A binder to this site on the YARHG domain-containing protein from Hyphomicrobiales had to cover a hydrophobic patch of phenylalanine and methionine side chains while accommodating the acids, arginines and amides around it. Burying such a patch is generally favorable, but polar groups that lose their water need new partners.

Target sequence: MKTGRFIALAGALLTFSSAAYADCYEVFGCTERDRFNFEQLANGPNCEFLYMMRNRIYQQHQYCFKTARAIATLGNDNCRFNDVNQVPLSGVERANAATILQVEHAKGCPE

Starting nanobody: EVQLVESGGGLVQAGGSLRLSCVASGISIKRILMAWYRQPPGNERDWVATIFGGLIDYADSVKGRFTVSRDNAKNTLYLQMNSLEPEDTATYYCWDFYRQIWGQGTLVTVSS

Structure prediction before any mutation:
């Protein structure tokens, strides 16, 4: 009698999840395909909008803002993380926040 | 594949209104970093508006006259254009920042 290779564990992994993973963030992206393009952002939204975009990435993960501008614009309700380095951003979210900041700098935006 | 199709353009008199549609297929509009651009005859494409989550930003030249909205059930982005001026004459395009694709455009002509 051969050892039956019970594949019960393998079968569960093929359930394709369903689109749940495709929607992990409404706005900010969670896959490499959700990366922003520098040139299109530079030829697009204004400085205040870019600021809001970048800080919304942190706000969604409950960052506690420190600057008066960010607090006045987005607020600190229900925030949890005081250290920006401990905010649980994904790799894609970190890249997108960095790209937005680079566009802000290239455009000469305040701050 | 992913496609964006604009429609709703046409000839309108100054002061009139039009609503443009951008129907997406192959991608959910729920990805929501999208924009409207326009290309006046003989010129480069100009930014008109961007939608990001619940936030919308407009170019100064259209602020107060144009409104962006989204219908997730129809996978469609809208541009409502009011108080149209001859300077608004252009081919209007929608743009998806994530896939970096353009639609084919829809022509708006505003007569004086």
């Amino acid at each position: 009698m051969k050892t039956g290779r019970f594949i019960a564990l393998a079968g569960a992994l093929l359930t394709f999840s369903s689109a749940a993973y495709a929607d992990c963030y409404e706005v900010f992206g969670c896959t490499e395909r959700d990366r922003f393009n520098f040139e299109q952002l530079a030829n697009g939204p204004n400085c205040e909008f870019l600021y809001m975009m970048r800080n919304r990435i942190y706000q969604q993960h409950q960052y506690c803002f420190k600057t008066a501008r960010a607090i006045a614009t987005l607020g600190n309700d229900n925030c949890r993380f005081n250290d920006v380095n401990q905010v649980p951003l994904s790799g894609v979210e970190r890249a997108n926040a960095a790209t937005i900041l680079q566009v802000e700098h290239a455009k000469g935006c305040p701050e | 594949e992913v496609q964006l199709v604009e429609s709703g353009g046409g000839l309108v008199q100054a002061g009139g209104s039009l609503r443009l549609s951008c129907v997406a297929s192959g991608i959910s509009i729920k990805r929501i970093l999208m924009a409207w651009y326009r290309q006046p005859p003989g010129n480069e494409r100009d930014w008109v508006a961007t939608i990001f989550g619940g936030l919308i930003d407009y170019a100064d030249s259209v602020k107060g006259r144009f409104t962006v909205s989204r219908d997730n059930a129809k996978n469609t982005l809208y541009l409502q254009m009011n108080s149209l001026e001859p300077e608004d004459t252009a081919t209007y395009y929608c743009w998806d920042f994530y896939r970096q694709i353009w639609g084919q455009g829809t022509l708006v002509t505003v007569s004086s």

All structures and binding outcomes here were computational predictions, and none came from an experiment. Residues were numbered sequentially along each chain, not by an antibody scheme. The starting nanobody served as the current lead until a mutant surpassed it.

The first mutant, p.Phe97Tyr with p.Gln100Lys in CDR3, was far inferior by the score. Phe97 had rested against target Gln40 and Leu41, and Gln100 had hydrogen-bonded to target Asn37. The mutant could not be placed reliably, so its contacts were unknown.

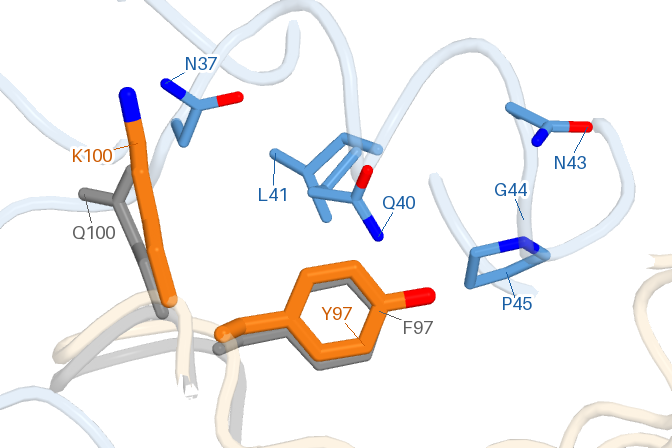
The changes p.Phe97Tyr and p.Gln100Lys were overlaid on the lead's pose near target Asn37, Gln40 and Leu41, with old side chains gray, new ones orange and target residues blue. The close-ups each come from a single predicted structure, whose polar contacts are dashed; a bond that most other predictions lack is treated as absent in the text.

With p.Leu33Phe in CDR1 and p.Phe52Met in CDR2, predicted binding was greatly reduced. Leu33 had touched target Phe36 and Met53, while Phe52 had covered target Val27, Phe28, Phe49 and Met53. No dependable complex emerged, suggesting that hydrophobic side chains also needed a matching shape.

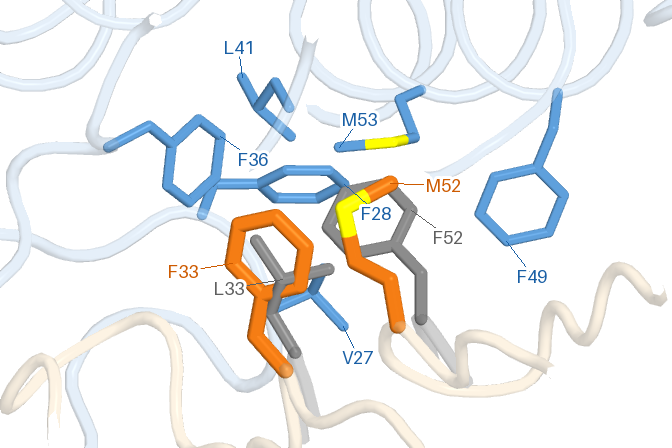
Overlay of p.Leu33Phe and p.Phe52Met near target Phe28, Phe36, Phe49 and Met53.

Pairing p.Asp57Phe in CDR2 with p.Tyr98Arg in CDR3 reduced predicted binding. Asp57 had hydrogen-bonded to the target backbone at Asn46, and Tyr98 to the target backbone at Val27. A phenyl ring could not reproduce the aspartate's bond, but the pose was uncertain and neither change was isolated.

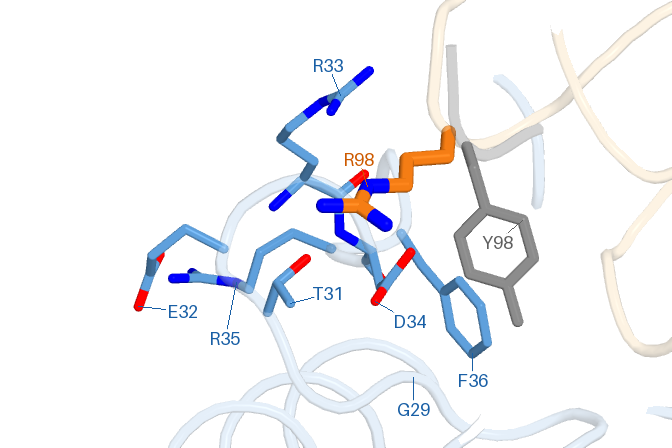
Overlay of p.Tyr98Arg near target Arg33, Asp34 and Phe36.

The mutant carrying p.Leu33Tyr, p.Tyr98Gln and p.Arg99Tyr was far inferior by the score. It removed a possible repulsion between binder Arg99 and target Arg33, but also the Tyr98 ring that lay against target Asp34 and Phe36, and it enlarged binder residue 33 beside the hydrophobic patch. Its placement was unresolved.

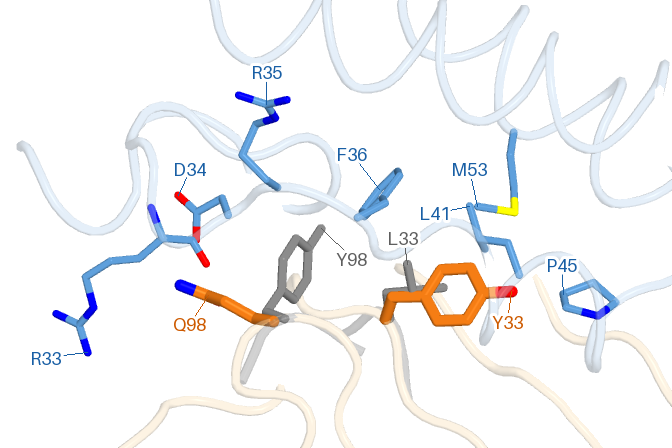
Overlay of p.Tyr98Gln and p.Leu33Tyr near target Asp34, Phe36 and Met53.

Combining p.Phe97Tyr, p.Tyr98Arg and p.Gln100Lys greatly improved predicted binding, and this mutant became the current lead. Tyr97 kept target Gln40 and Leu41 and added Phe36. Arg98 exchanged the bond to target Val27 for one to the Glu26 backbone and formed salt bridges with target Glu26 and Asp34. Lys100 bonded to the target backbone at Arg33 and Arg35 instead of to Asn37. Only Arg98 distinguished this mutant from the first, so it was decisive in this background, plausibly by complementing the acids.

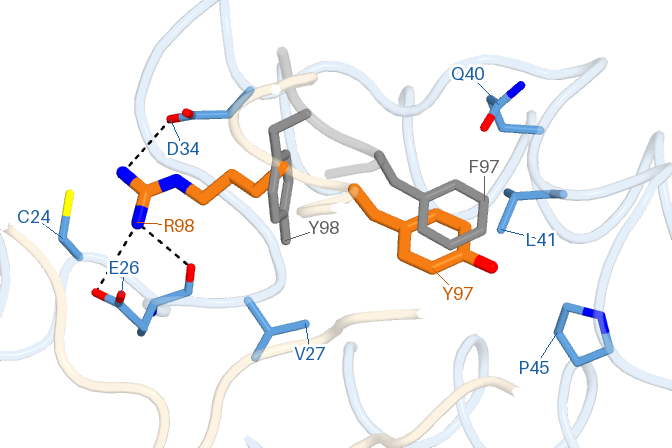
Close-up of p.Tyr98Arg and p.Phe97Tyr with target Glu26, Asp34, Gln40 and Leu41.

Against this lead, p.Phe52Asn with p.Tyr97His was far inferior by the score. Smaller, more polar residues replaced the rings that had covered the hydrophobic patch and target Phe36 and Leu41. No trustworthy pose remained, perhaps because less nonpolar surface could be buried.

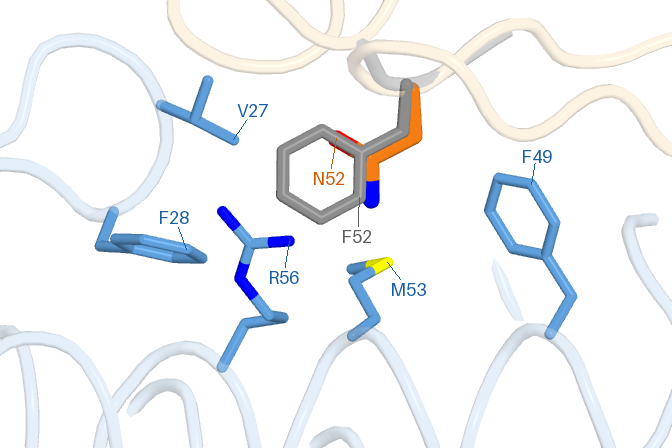
Overlay of p.Phe52Asn near target Phe28, Phe49 and Met53.

Predicted binding was also sharply reduced by p.Thr50Ile with p.Arg98Lys. Thr50 in CDR2 had sat against target Pro45 and Phe49. Isoleucine added bulk there, and lysine kept arginine's charge without its branched hydrogen-bonding group. Either might have mattered, but the new contacts could not be established.

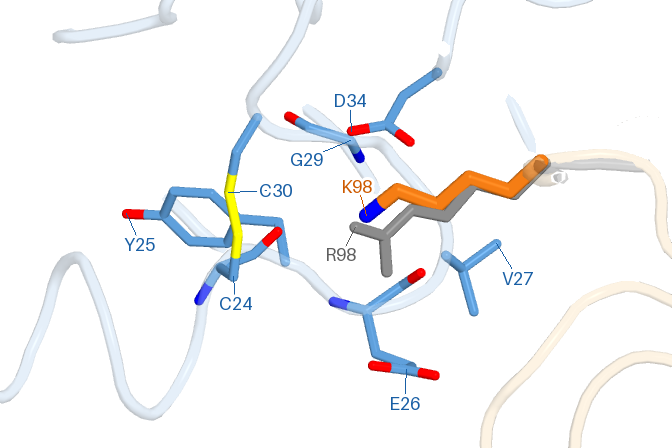
Overlay of p.Arg98Lys near target Glu26 and Asp34.

The changes p.Thr50Asn and p.Asp57Leu gave a mutant far inferior by the score. Both original residues had contacted target Pro45 and Phe49, and Asp57 had bonded to the backbone and side chain of target Asn46. Leucine's side chain offered no such bonds, and no reliable pose was found.

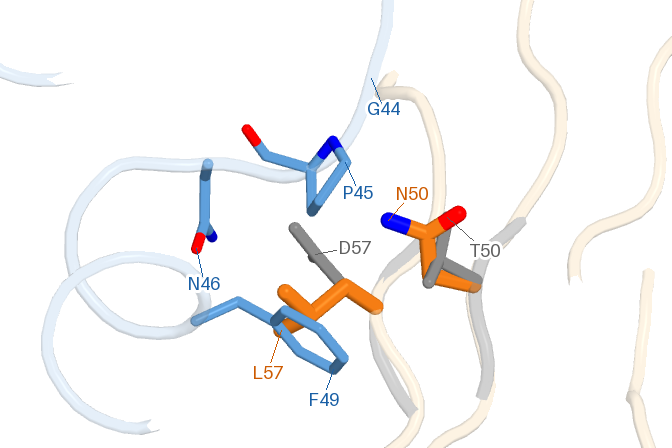
Overlay of p.Thr50Asn and p.Asp57Leu near target Pro45, Asn46 and Phe49.

Introducing p.Phe52Val and p.Tyr97Ser greatly reduced predicted binding. The short replacements probably could not span the surfaces the rings had covered, around target Phe49 and Leu41 respectively, although the modelled complex was too uncertain to confirm this.

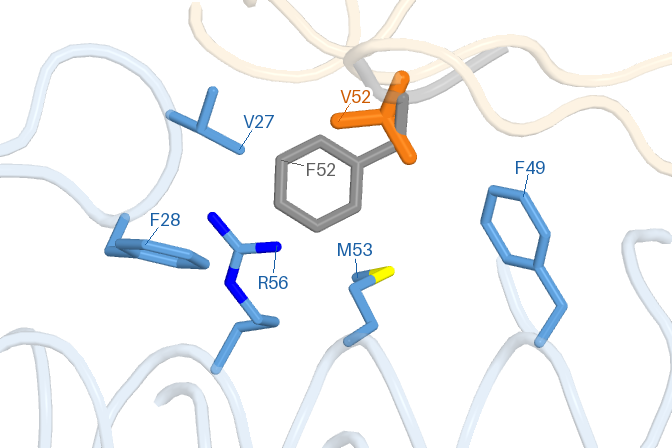
Overlay of p.Phe52Val near target Phe28, Phe49 and Met53.

The mutant with p.Ile32Ala in CDR1 and p.Ile56Val in CDR2 was superior by the score and became the current lead. Ile32 had only grazed target Val27, and Ala32 had no lasting contact. Binder residue 56 brushed target Phe49 before and after. Elsewhere, framework Tyr37 and Trp47 gained contacts with target Asn43, Phe52 reached target Met52, and Asp57 left target Pro45. Any benefit appeared indirect.

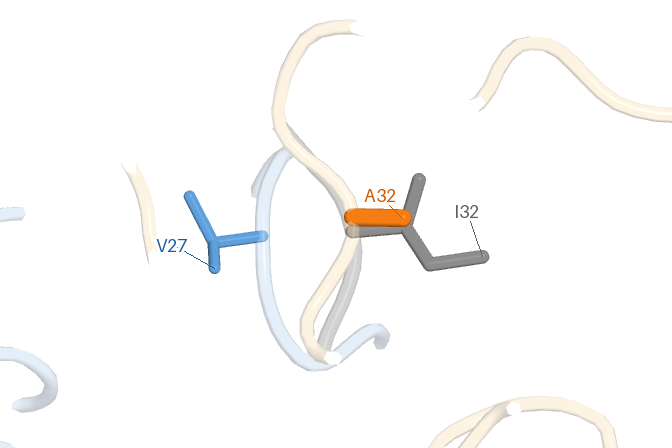
Close-up of p.Ile32Ala with target Val27.

Next, p.Arg31Gly and p.Leu33Ala in CDR1 improved predicted binding, and both were carried forward. Arg31 had by then formed a salt bridge with target Glu26, and Leu33 had leaned on target Phe36. Their replacements merely skimmed target Val27 and Met53. Tyr97 gained a bond to the backbone of target Gln40 and Asp57 regained target Pro45, while several framework contacts with target Asn43 disappeared. A trimmer CDR1 may have let the other loops settle.

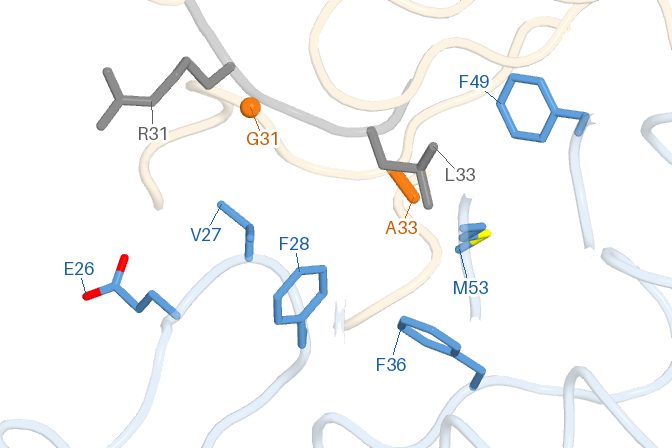
Close-up of p.Arg31Gly and p.Leu33Ala with target Glu26, Val27, Phe36 and Met53.

With p.Ser28Arg and p.Thr50Ala, the mutant was far inferior by the score. Ser28 in CDR1 had grazed target Glu26, whereas Arg28 found no stable partner. Ala50 still met target Pro45 and Phe49. Tyr97 lost its bond to target Gln40, but Arg98 gained a salt bridge with target Asp34, so the contacts explained the large drop poorly.

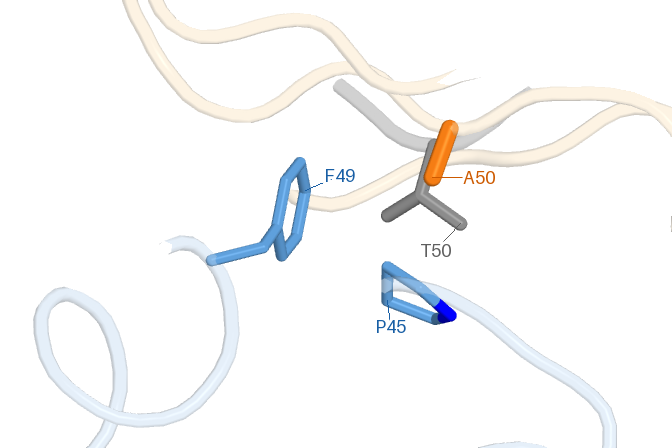
Close-up of p.Thr50Ala with target Pro45 and Phe49.

Together, p.Ala33Gly, p.Phe52Tyr and p.Lys100Arg strongly reduced predicted binding. Gly33 lost a faint contact with target Met53, and Tyr52 stayed on the patch but lost target Arg56. Arg100 held target Arg35 while giving up Arg33 and Asn37. Binder Tyr37 and Tyr97 also lost contacts with target Gln40, suggesting a widespread loosening.

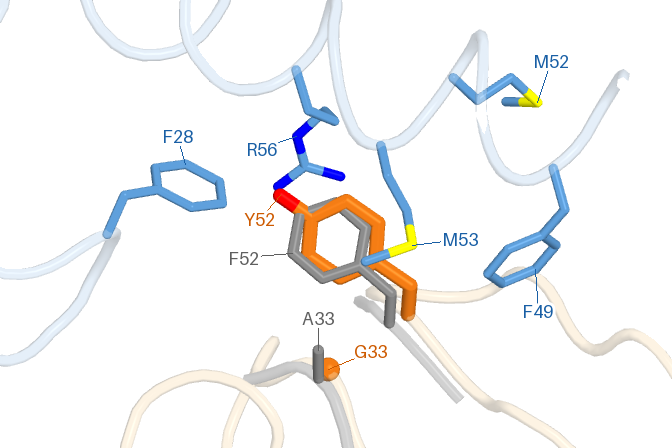
Close-up of p.Phe52Tyr and p.Ala33Gly with target Phe28, Phe49, Met53 and Arg56.

The pair p.Asp57Thr and p.Tyr97Pro proved far inferior by the score. It removed the carboxylate that engaged target Asn46 and the ring that met target Phe36, Gln40 and Leu41. Proline may also have distorted CDR3, though no credible pose was available to show it.

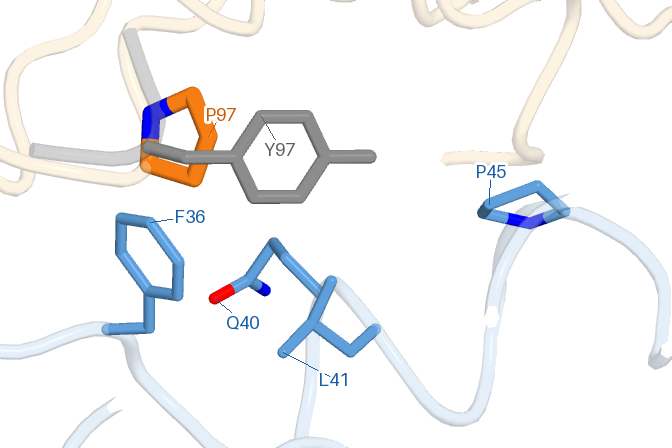
Overlay of p.Tyr97Pro near target Phe36, Gln40 and Leu41.

After p.Ser28Lys and p.Arg99Thr, predicted binding was reduced. Neither new residue held a steady contact. Losing Arg99 relieved the like-charge pairing with target Arg33 but also removed packing against it, while Lys100 and Tyr97 lost their bonds to the target backbone at Arg33 and Gln40. These losses may have outweighed the relief.

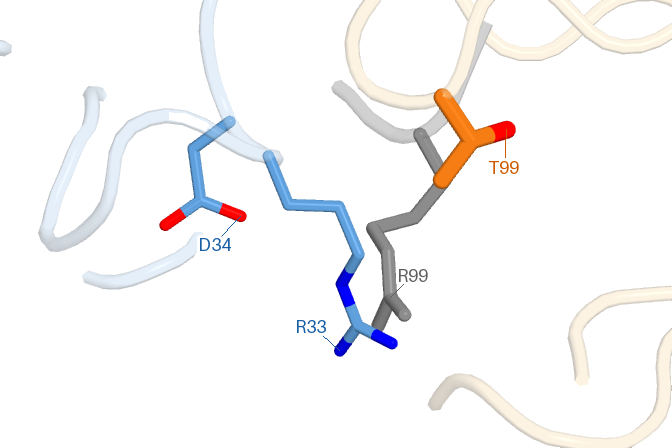
Close-up of p.Arg99Thr with target Arg33 and Asp34.

The mutant combining p.Leu55Arg, p.Asp57Glu and p.Arg99Tyr was far inferior by the score. It put a charge where Leu55 in CDR2 had covered target Phe49 and Met52, lengthened the acid facing target Asn46, and replaced the arginine beside target Arg33. With no settled pose, the cause stayed open.

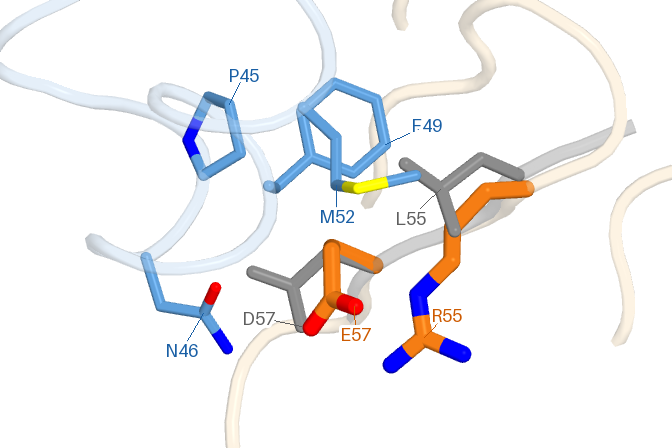
Overlay of p.Leu55Arg and p.Asp57Glu near target Asn46, Phe49 and Met52.

The changes p.Phe52Ile and p.Asp57Gln greatly reduced predicted binding. Isoleucine lacked the flat face that had met target Phe28 and Phe49, and glutamine altered both reach and charge beside target Asn46. The complex could not be modelled with confidence.

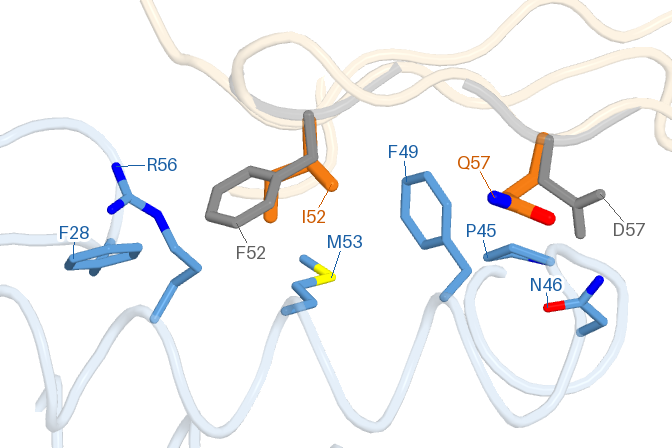
Overlay of p.Phe52Ile and p.Asp57Gln near target Phe28, Asn46 and Phe49.

The mutant with p.Ala32Met and p.Thr50Ile was far inferior by the score. Met32 lost alanine's light touch on target Val27, and Ile50 retained target Pro45 and Phe49. However, the binder shifted, and its Tyr37, Phe52 and Tyr97 lost packing against target Gln40, Arg56 and Phe36 respectively. The added bulk may have displaced it.

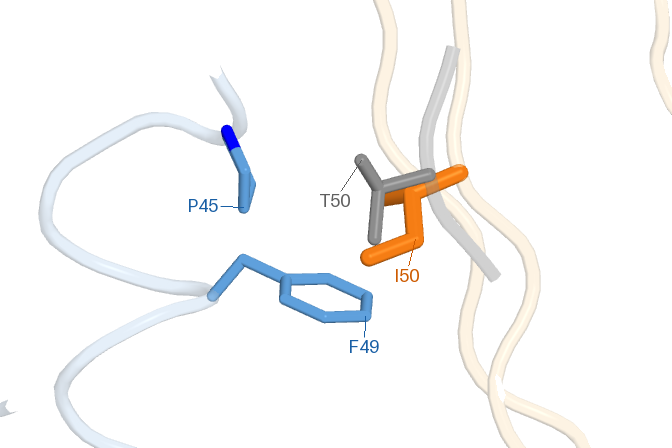
Close-up of p.Thr50Ile with target Pro45 and Phe49.

The best design overall carried p.Arg31Gly, p.Ile32Ala, p.Leu33Ala, p.Ile56Val, p.Phe97Tyr, p.Tyr98Arg and p.Gln100Lys. It was far superior to the start by the score, with a confidently predicted interface.

Final sequence: EVQLVESGGGLVQAGGSLRLSCVASGISIKGAAMAWYRQPPGNERDWVATIFGGLVDYADSVKGRFTVSRDNAKNTLYLQMNSLEPEDTATYYCWDYRRKIWGQGTLVTVSS

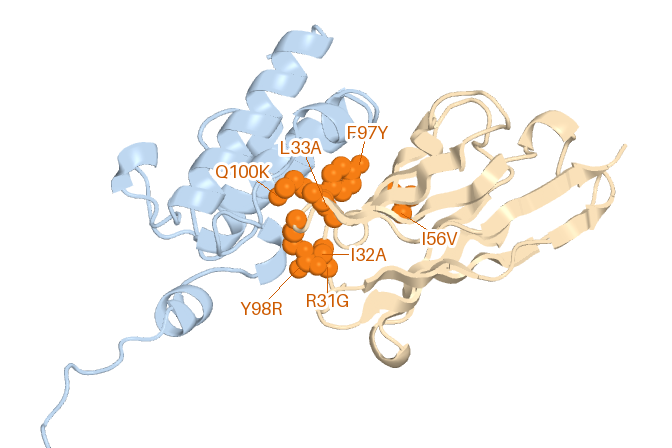
The final complex, with the target pale blue, the binder pale orange and side chains differing from the start as orange spheres.

The predictions favored a binder that covered the target's hydrophobic patch around Phe49 with an aromatic Phe52, an aliphatic Leu55 and a compact Thr50, while a short acid, Asp57, bonded to target Asn46. Binder Tyr37, Trp47, Trp95 and Trp102 supported the target stretch from Gln40 to Pro45. In CDR3 they favored, as a set, Tyr97 against target Phe36, Gln40 and Leu41, Lys100 bonded to the target backbone, and Arg98, which ended up against target Val27 and Asp34 without its earlier salt bridges. Small residues were preferred at binder positions 31 to 33.

The predictions disfavored every mutant that replaced binder Thr50, Phe52 or Asp57, even conservatively, as well as those that removed Tyr97 or the seemingly repulsive Arg99. Because those changes always came with others, they marked positions to treat cautiously rather than proven individual requirements.